Substitutions in a minibinder against acylphosphatase

The target is acylphosphatase.

Target sequence: MQLELKRDGKKMVQVKVRIYGSVQGVFFRHSARKEAERLGLTGWVRNSDDGSVEAIAEGSKDKLEEFVAWCKKGPTAAEVEKVQVEWNEADENLERFEIV

Starting binder sequence: QKIKVPITDPEVKKAAKKAFKEAEKVVEKLKGGKPVENLTAENYKEKKDFYAFFFEEDDILLMIIVDKKTGEVKVEVG

Modelled complex:
Amino acid sequence: MQLELKRDGKKMVQVKVRIYGSVQGVFFRHSARKEAERLGLTGWVRNSDDGSVEAIAEGSKDKLEEFVAWCKKGPTAAEVEKVQVEWNEADENLERFEIV
Amino acid sequence: QKIKVPITDPEVKKAAKKAFKEAEKVVEKLKGGKPVENLTAENYKEKKDFYAFFFEEDDILLMIIVDKKTGEVKVEVG
């Protein structure tokens, strides 16, 4: 059984994103971690075998919306073509934002 | 100067030399003036108006952007 934890009395939410385009080999994962840390989010990011970048982030909805908006742009050398977004309840098992 | 992806295009080689020189300067400064040895670029990407060179040295991540027309160099620290 997992206890639901709230930050500042707000419900934590999860977003899963899959980012397509010219997005690998441009420090996307490192930039995503930096952005997530700035926003106080936990989660993870990885490169997928199909050339996409996949991330899961948890935190307040407002901060997650900022994170998704950032993913649609990415770092300077990235060319983001599509971002698939899925909203879920938070698992609340994540302590930091990691590159996996 | 080493880059993990071979470069044969003379224009890319020219930009890479600028990028390596700038990257060495930035890493040396961030390491408190210690000489930089064996700096290696992980890869590069060619975009419409610029080249981007990606360096990783210990915990330091650098993207060095070289403008194709002006040769102007910009630095982004990861």

All structures and outcomes described here are computed, and none rests on a binding measurement.

Trial 1. Phe55→Lys is predicted to bind worse than the starting design, which remains the current lead. Phe55, on the binder's second strand, only grazes target Phe27, and the lysine variant cannot be placed reliably on the target. So faint a contact does not explain the loss.

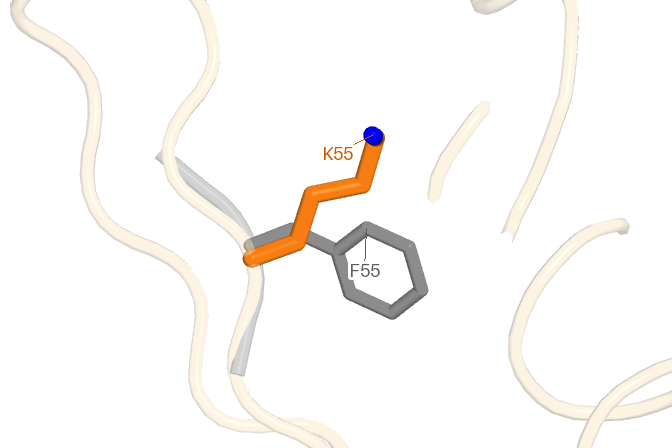
Phe55→Lys, with the old side chain in gray and the new in orange; target residues, blue in close-ups, are too distant to appear here. Here and below, any dashes link polar atoms that lie close in one sampled model; the text goes by what most predictions agree on, which may be fewer bonds.

Trial 2. With Phe54→Arg, the modelled interaction gets weaker. In the current lead, this second-strand ring rests against target Val26, Phe27 and Ala77, whereas the arginine variant has no dependable bound structure. A charged side chain probably suits this nonpolar patch poorly.

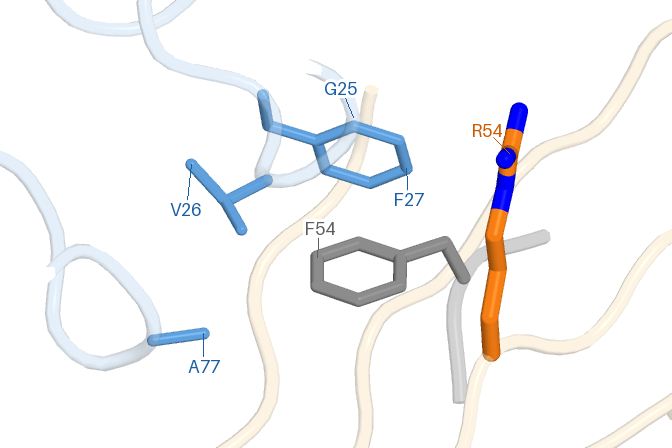
Phe54→Arg, with target Gly25, Val26, Phe27 and Ala77.

Trial 3. Phe54→Tyr also makes computed binding go down. Tyrosine keeps the ring that meets target Val26, Phe27 and Ala77 and adds only a hydroxyl, yet the binder's placement becomes uncertain. The site may lack the room or the hydrogen-bond partner that this group needs.

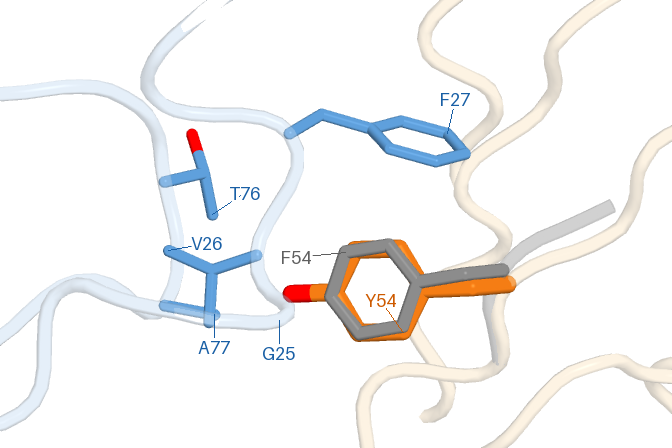
Phe54→Tyr, with target Gly25, Val26, Phe27, Thr76 and Ala77.

Trial 4. Lys45→Glu is predicted to bind more weakly. From the binder's first strand, lysine lies against target loop residues Gly25 and Val26; no reliable arrangement emerges for glutamate. The loss could reflect either the shorter hydrocarbon stretch or the reversed charge.

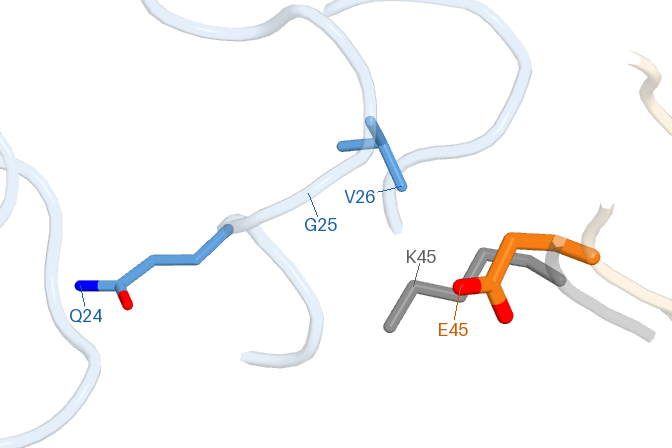
Lys45→Glu, with target Gln24, Gly25 and Val26.

Trial 5. Phe54→Ala weakens the modelled interaction, so the starting design is still the current lead. The variant's contacts are uncertain, but a methyl group is unlikely to span target Val26, Phe27 and Ala77 as the ring does. Nonpolar character alone appears insufficient.

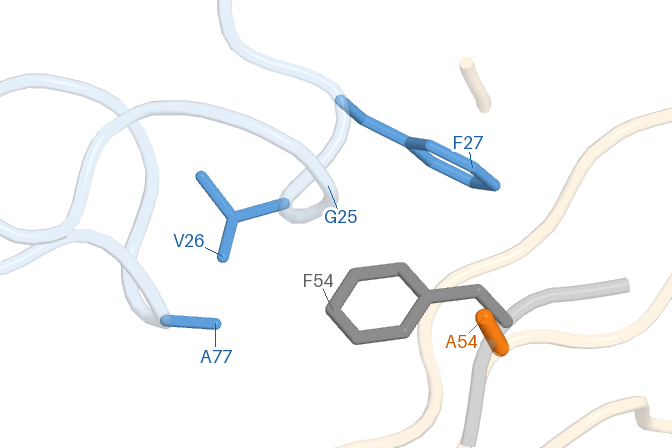
Phe54→Ala, with target Gly25, Val26, Phe27 and Ala77.

Trial 6. Leu61→His is predicted to bind better and becomes the current lead. On the binder's third strand, histidine keeps leucine's packing against target Phe27 and His30 and adds a hydrogen bond to His30, a helix residue. Elsewhere, binder Met63 now meets target Phe27, while binder Glu76 gains contact with target Pro75 and a hydrogen bond to the backbone of target Thr76. A ring that can both pack and hydrogen-bond plausibly suits this partly polar surface, though the other new contacts may contribute.

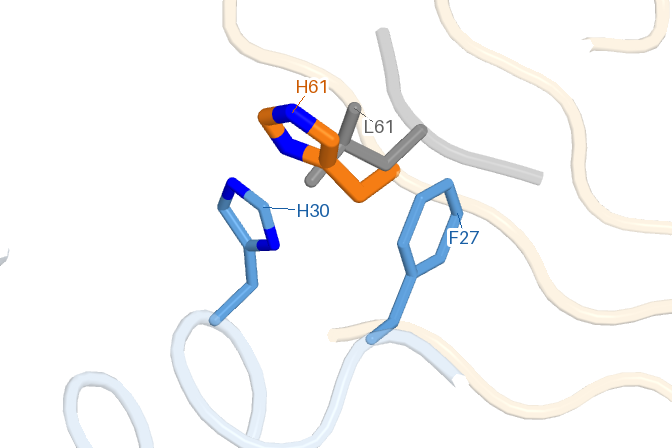
Leu61→His, with target Phe27 and His30.

Trial 7. Asn43→Ala leaves computed binding about the same and is not kept. This first-strand asparagine hydrogen-bonds to the backbone of target Gly25 in the starting design, but only brushes it in the current lead. Alanine makes no persistent target contact, which suggests that the position now contributes little.

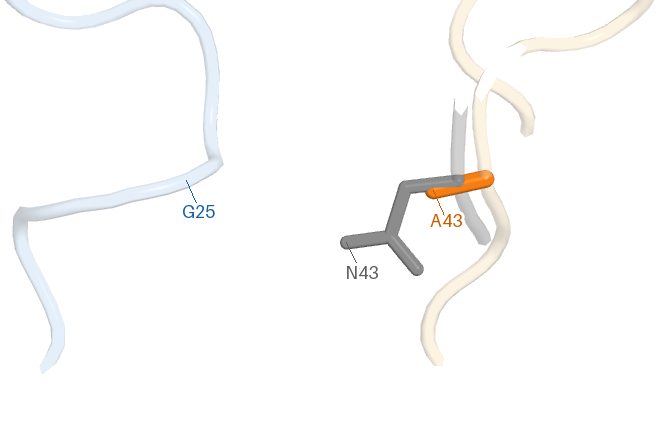
Asn43→Ala, with target Gly25.

Trial 8. Ile65→Leu is predicted to bind worse. Isoleucine, on the third strand, sits against target Thr76, while the leucine variant yields no trustworthy complex. The side chains are equal in size, so shape probably matters: isoleucine branches next to the backbone, which favors strands and may fit this contact better.

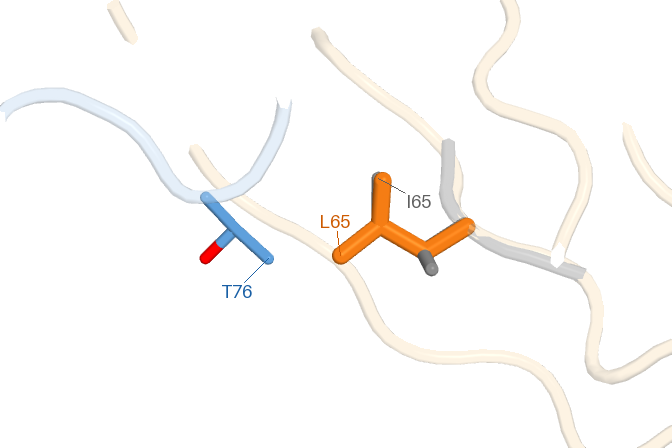
Ile65→Leu, with target Thr76.

Trial 9. Glu76→Val sends computed binding down sharply. This fourth-strand glutamate contacts target Pro75 and hydrogen-bonds to both the backbone and side chain of target Thr76. The valine variant cannot be positioned with confidence, but its side chain can form neither bond, a likely cause of the large loss.

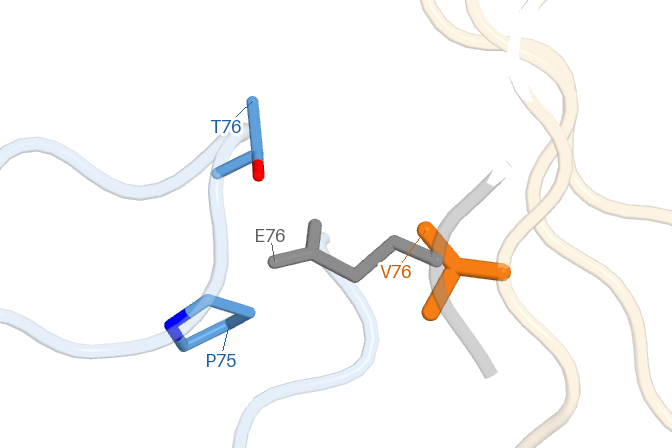
Glu76→Val, with target Pro75 and Thr76.

Trial 10. With Leu62→Gln, the modelled interaction gets weaker. Leucine, on the third strand, has only marginal contact with target Phe27, and the variant's binding geometry is unresolved. The contacts offer little explanation, although leucine might support the binder's own fold.

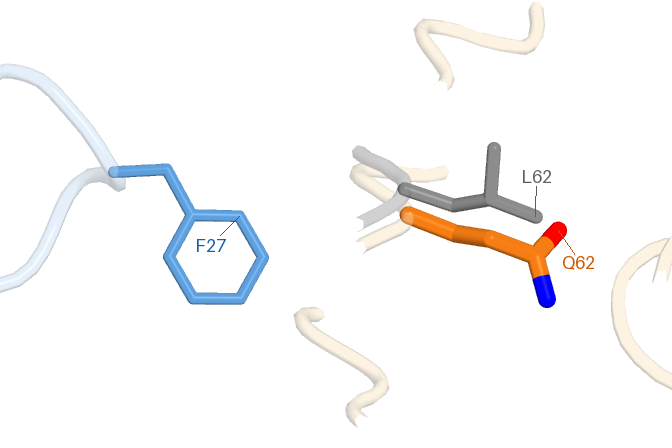
Leu62→Gln, with target Phe27.

Trial 11. Met63→Ser is predicted to bind far more tightly and joins His61 in the current lead. The third-strand methionine presses against target Phe27, whereas serine only skims target Val26 and Phe27. Binder Lys45 gains contact with target Gly25, and binder Glu76 loses its contact with target Pro75. These changes do not readily account for so large a gain. One possibility is that removing a long side chain lets the target loop settle more comfortably against the binder's sheet.

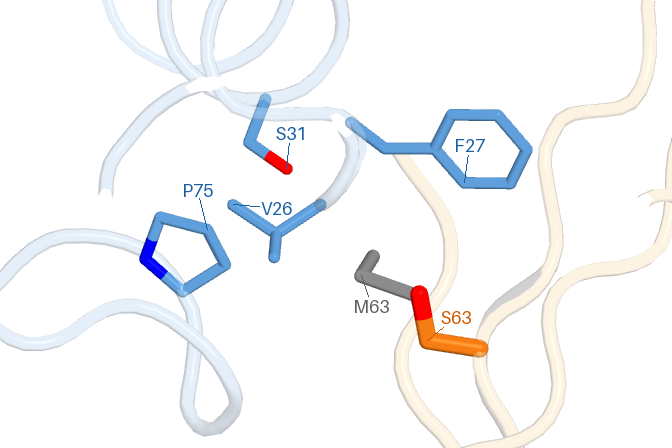
Met63→Ser, with target Val26, Phe27, Ser31 and Pro75.

Trial 12. Leu62→Trp lowers computed binding. Despite its size, tryptophan hardly reaches target Phe27, just like leucine, and binder Glu76 regains contact with target Pro75 without an overall benefit. Since polar and bulky replacements both fare worse, leucine may matter indirectly, through the binder's internal packing.

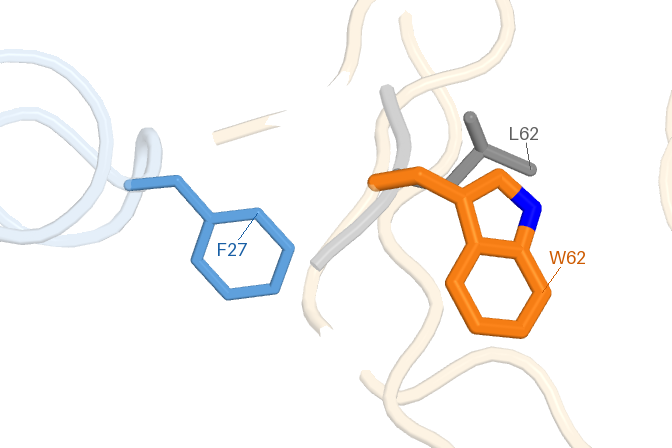
Leu62→Trp, with target Phe27.

Trial 13. With Gly78→Ala, the modelled interaction gets stronger, and the substitution is carried forward alongside His61 and Ser63. Glycine, the binder's last residue, makes only glancing contact with target His30, Ser31 and Lys34. Alanine nestles against target Phe27, His30 and Ser31, suggesting that its methyl group fills a small gap where the target's loop meets its helix. Binder Glu76 also recovers contact with target Pro75, while binder Lys45 loses contact with target Gly25.

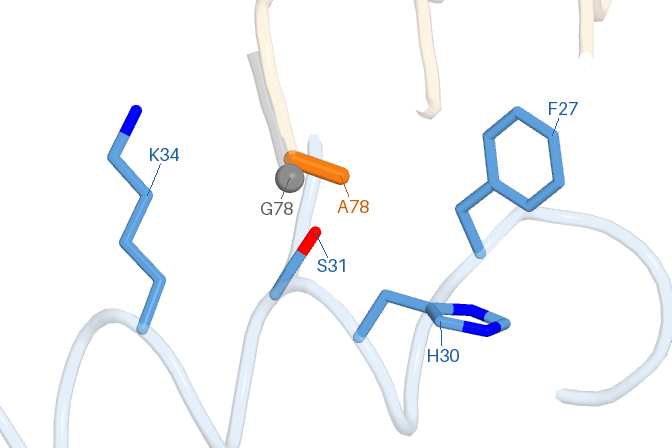
Gly78→Ala, with target Phe27, His30, Ser31 and Lys34.

Trial 14. Phe54→Ile is predicted to bind far worse. Isoleucine retains contact with target Phe27 but loses target Val26 and Ala77. Binder Lys47 shifts its hydrogen bonding from the backbone of target Ala77 to those of target Thr76 and Ala78, and binder Ala52 replaces binder Phe50 against target Ala77. With arginine, tyrosine and alanine also disfavored, the patch appears to need a broad, flat ring with no polar group.

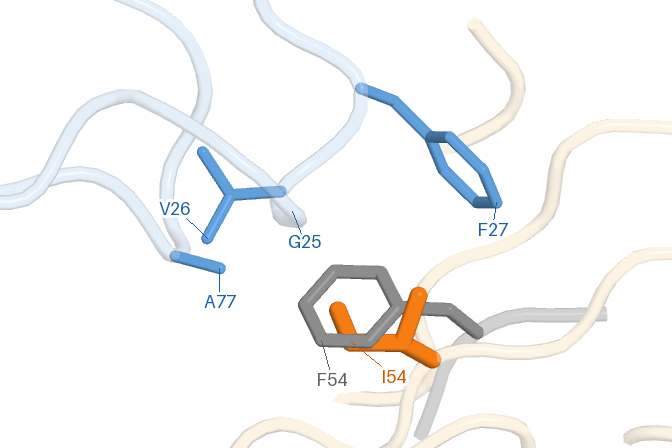
Phe54→Ile, with target Gly25, Val26, Phe27 and Ala77.

Trial 15. Val77→Glu leaves the modelled interaction essentially unchanged, and the current lead keeps valine. Both residues hydrogen-bond to target Lys34 through the backbone of the binder's fourth strand. That bond needs no particular side chain, which probably explains the tolerance.

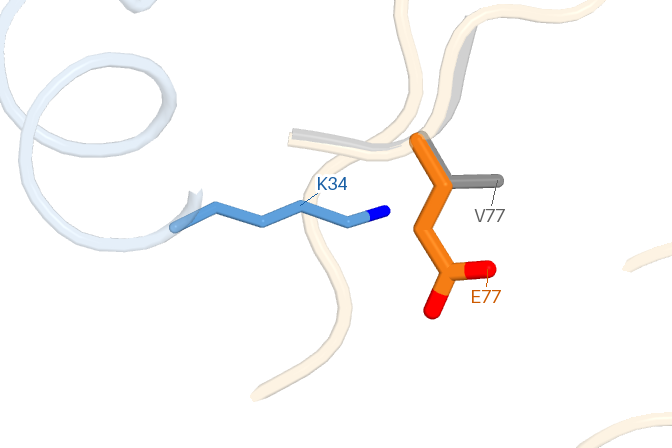
Val77→Glu, with target Lys34.

Trial 16. Glu76→Phe is predicted to bind much more weakly. The ring still lies against target Thr76, but glutamate's hydrogen bonds to that residue and its contact with target Pro75 disappear. Binder Phe50 also loses contact with target Thr76. Together with the valine result, this suggests that nonpolar packing cannot replace the hydrogen bonds here.

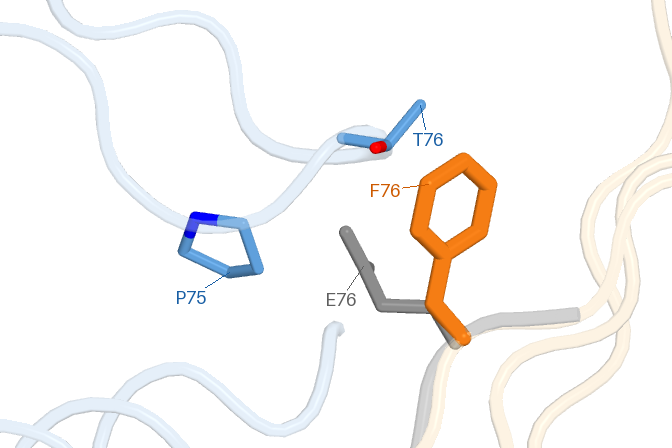
Glu76→Phe, with target Pro75 and Thr76.

Trial 17. With Ala78→Asp, computed binding goes down steeply. Aspartate stays against target His30 and Ser31 and even hydrogen-bonds to Ser31, but it loses target Phe27, and binder Glu76 loses target Pro75. The new bond probably cannot repay the lost packing and the cost of partly shielding a charge from water.

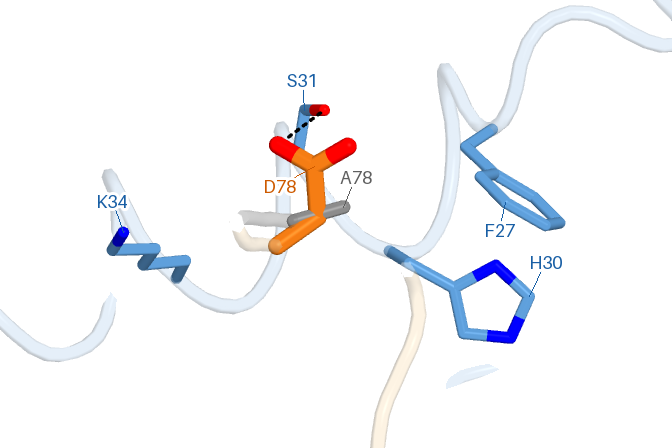
Ala78→Asp, with target Phe27, His30, Ser31 and Lys34.

Trial 18. Phe55→His is predicted to bind worse and is not adopted. Neither ring does more than graze target Phe27, but binder Glu76 loses contact with target Pro75, and binder Ala78 with target Phe27. As with lysine, a more polar residue here may disturb the binder's structure and affect the interface indirectly.

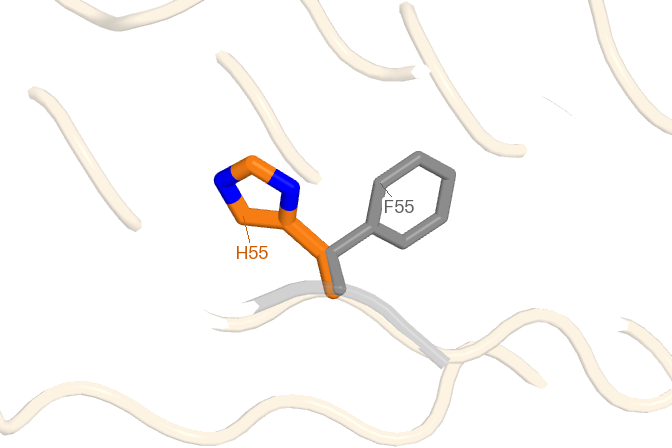
Phe55→His, with no target residue near enough to be drawn.

The best design overall comes from trial 13 and carries Leu61→His, Met63→Ser and Gly78→Ala. It is predicted to bind far better than the starting design, and its interface is modelled with confidence.

Final binder sequence: QKIKVPITDPEVKKAAKKAFKEAEKVVEKLKGGKPVENLTAENYKEKKDFYAFFFEEDDIHLSIIVDKKTGEVKVEVA

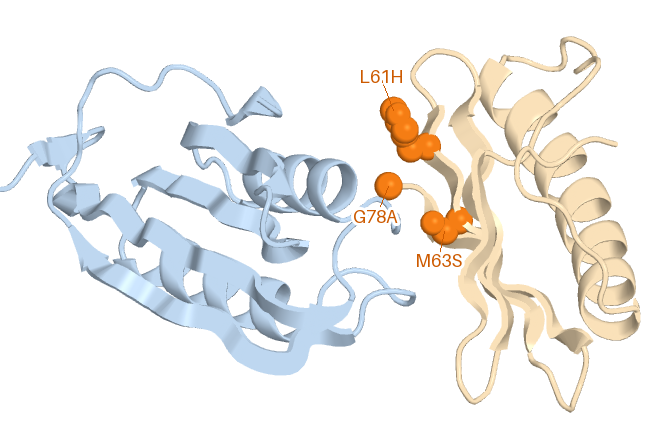
The final complex, with the target in pale blue, the binder in pale orange and the side chains that differ from the start as orange spheres.

The predictions favor a binder that covers target Val26, Phe27 and Ala77 with phenylalanine at position 54 and hydrogen-bonds to target Thr76 with glutamate at 76. Around target Phe27 and the adjoining helix, they favor histidine at binder position 61 for packing and hydrogen bonding, a small serine at 63, and alanine's methyl group at 78. Binder Lys45 against target Val26 and binder Ile65 against target Thr76 each outperform the replacement tried.

Binder Phe50 packs against target Thr76 and Ala77, and binder Lys47 forms a salt bridge with target Glu79, though neither position is tested. Binder positions 43 and 77 tolerate the substitutions tried, whereas Phe55 and Leu62 are best retained despite their scant target contact. The predictions argue against replacing the binder's Phe54, even with tyrosine, and against a nonpolar residue at 76, methionine's bulk at 63, or an acidic side chain at 45 or 78.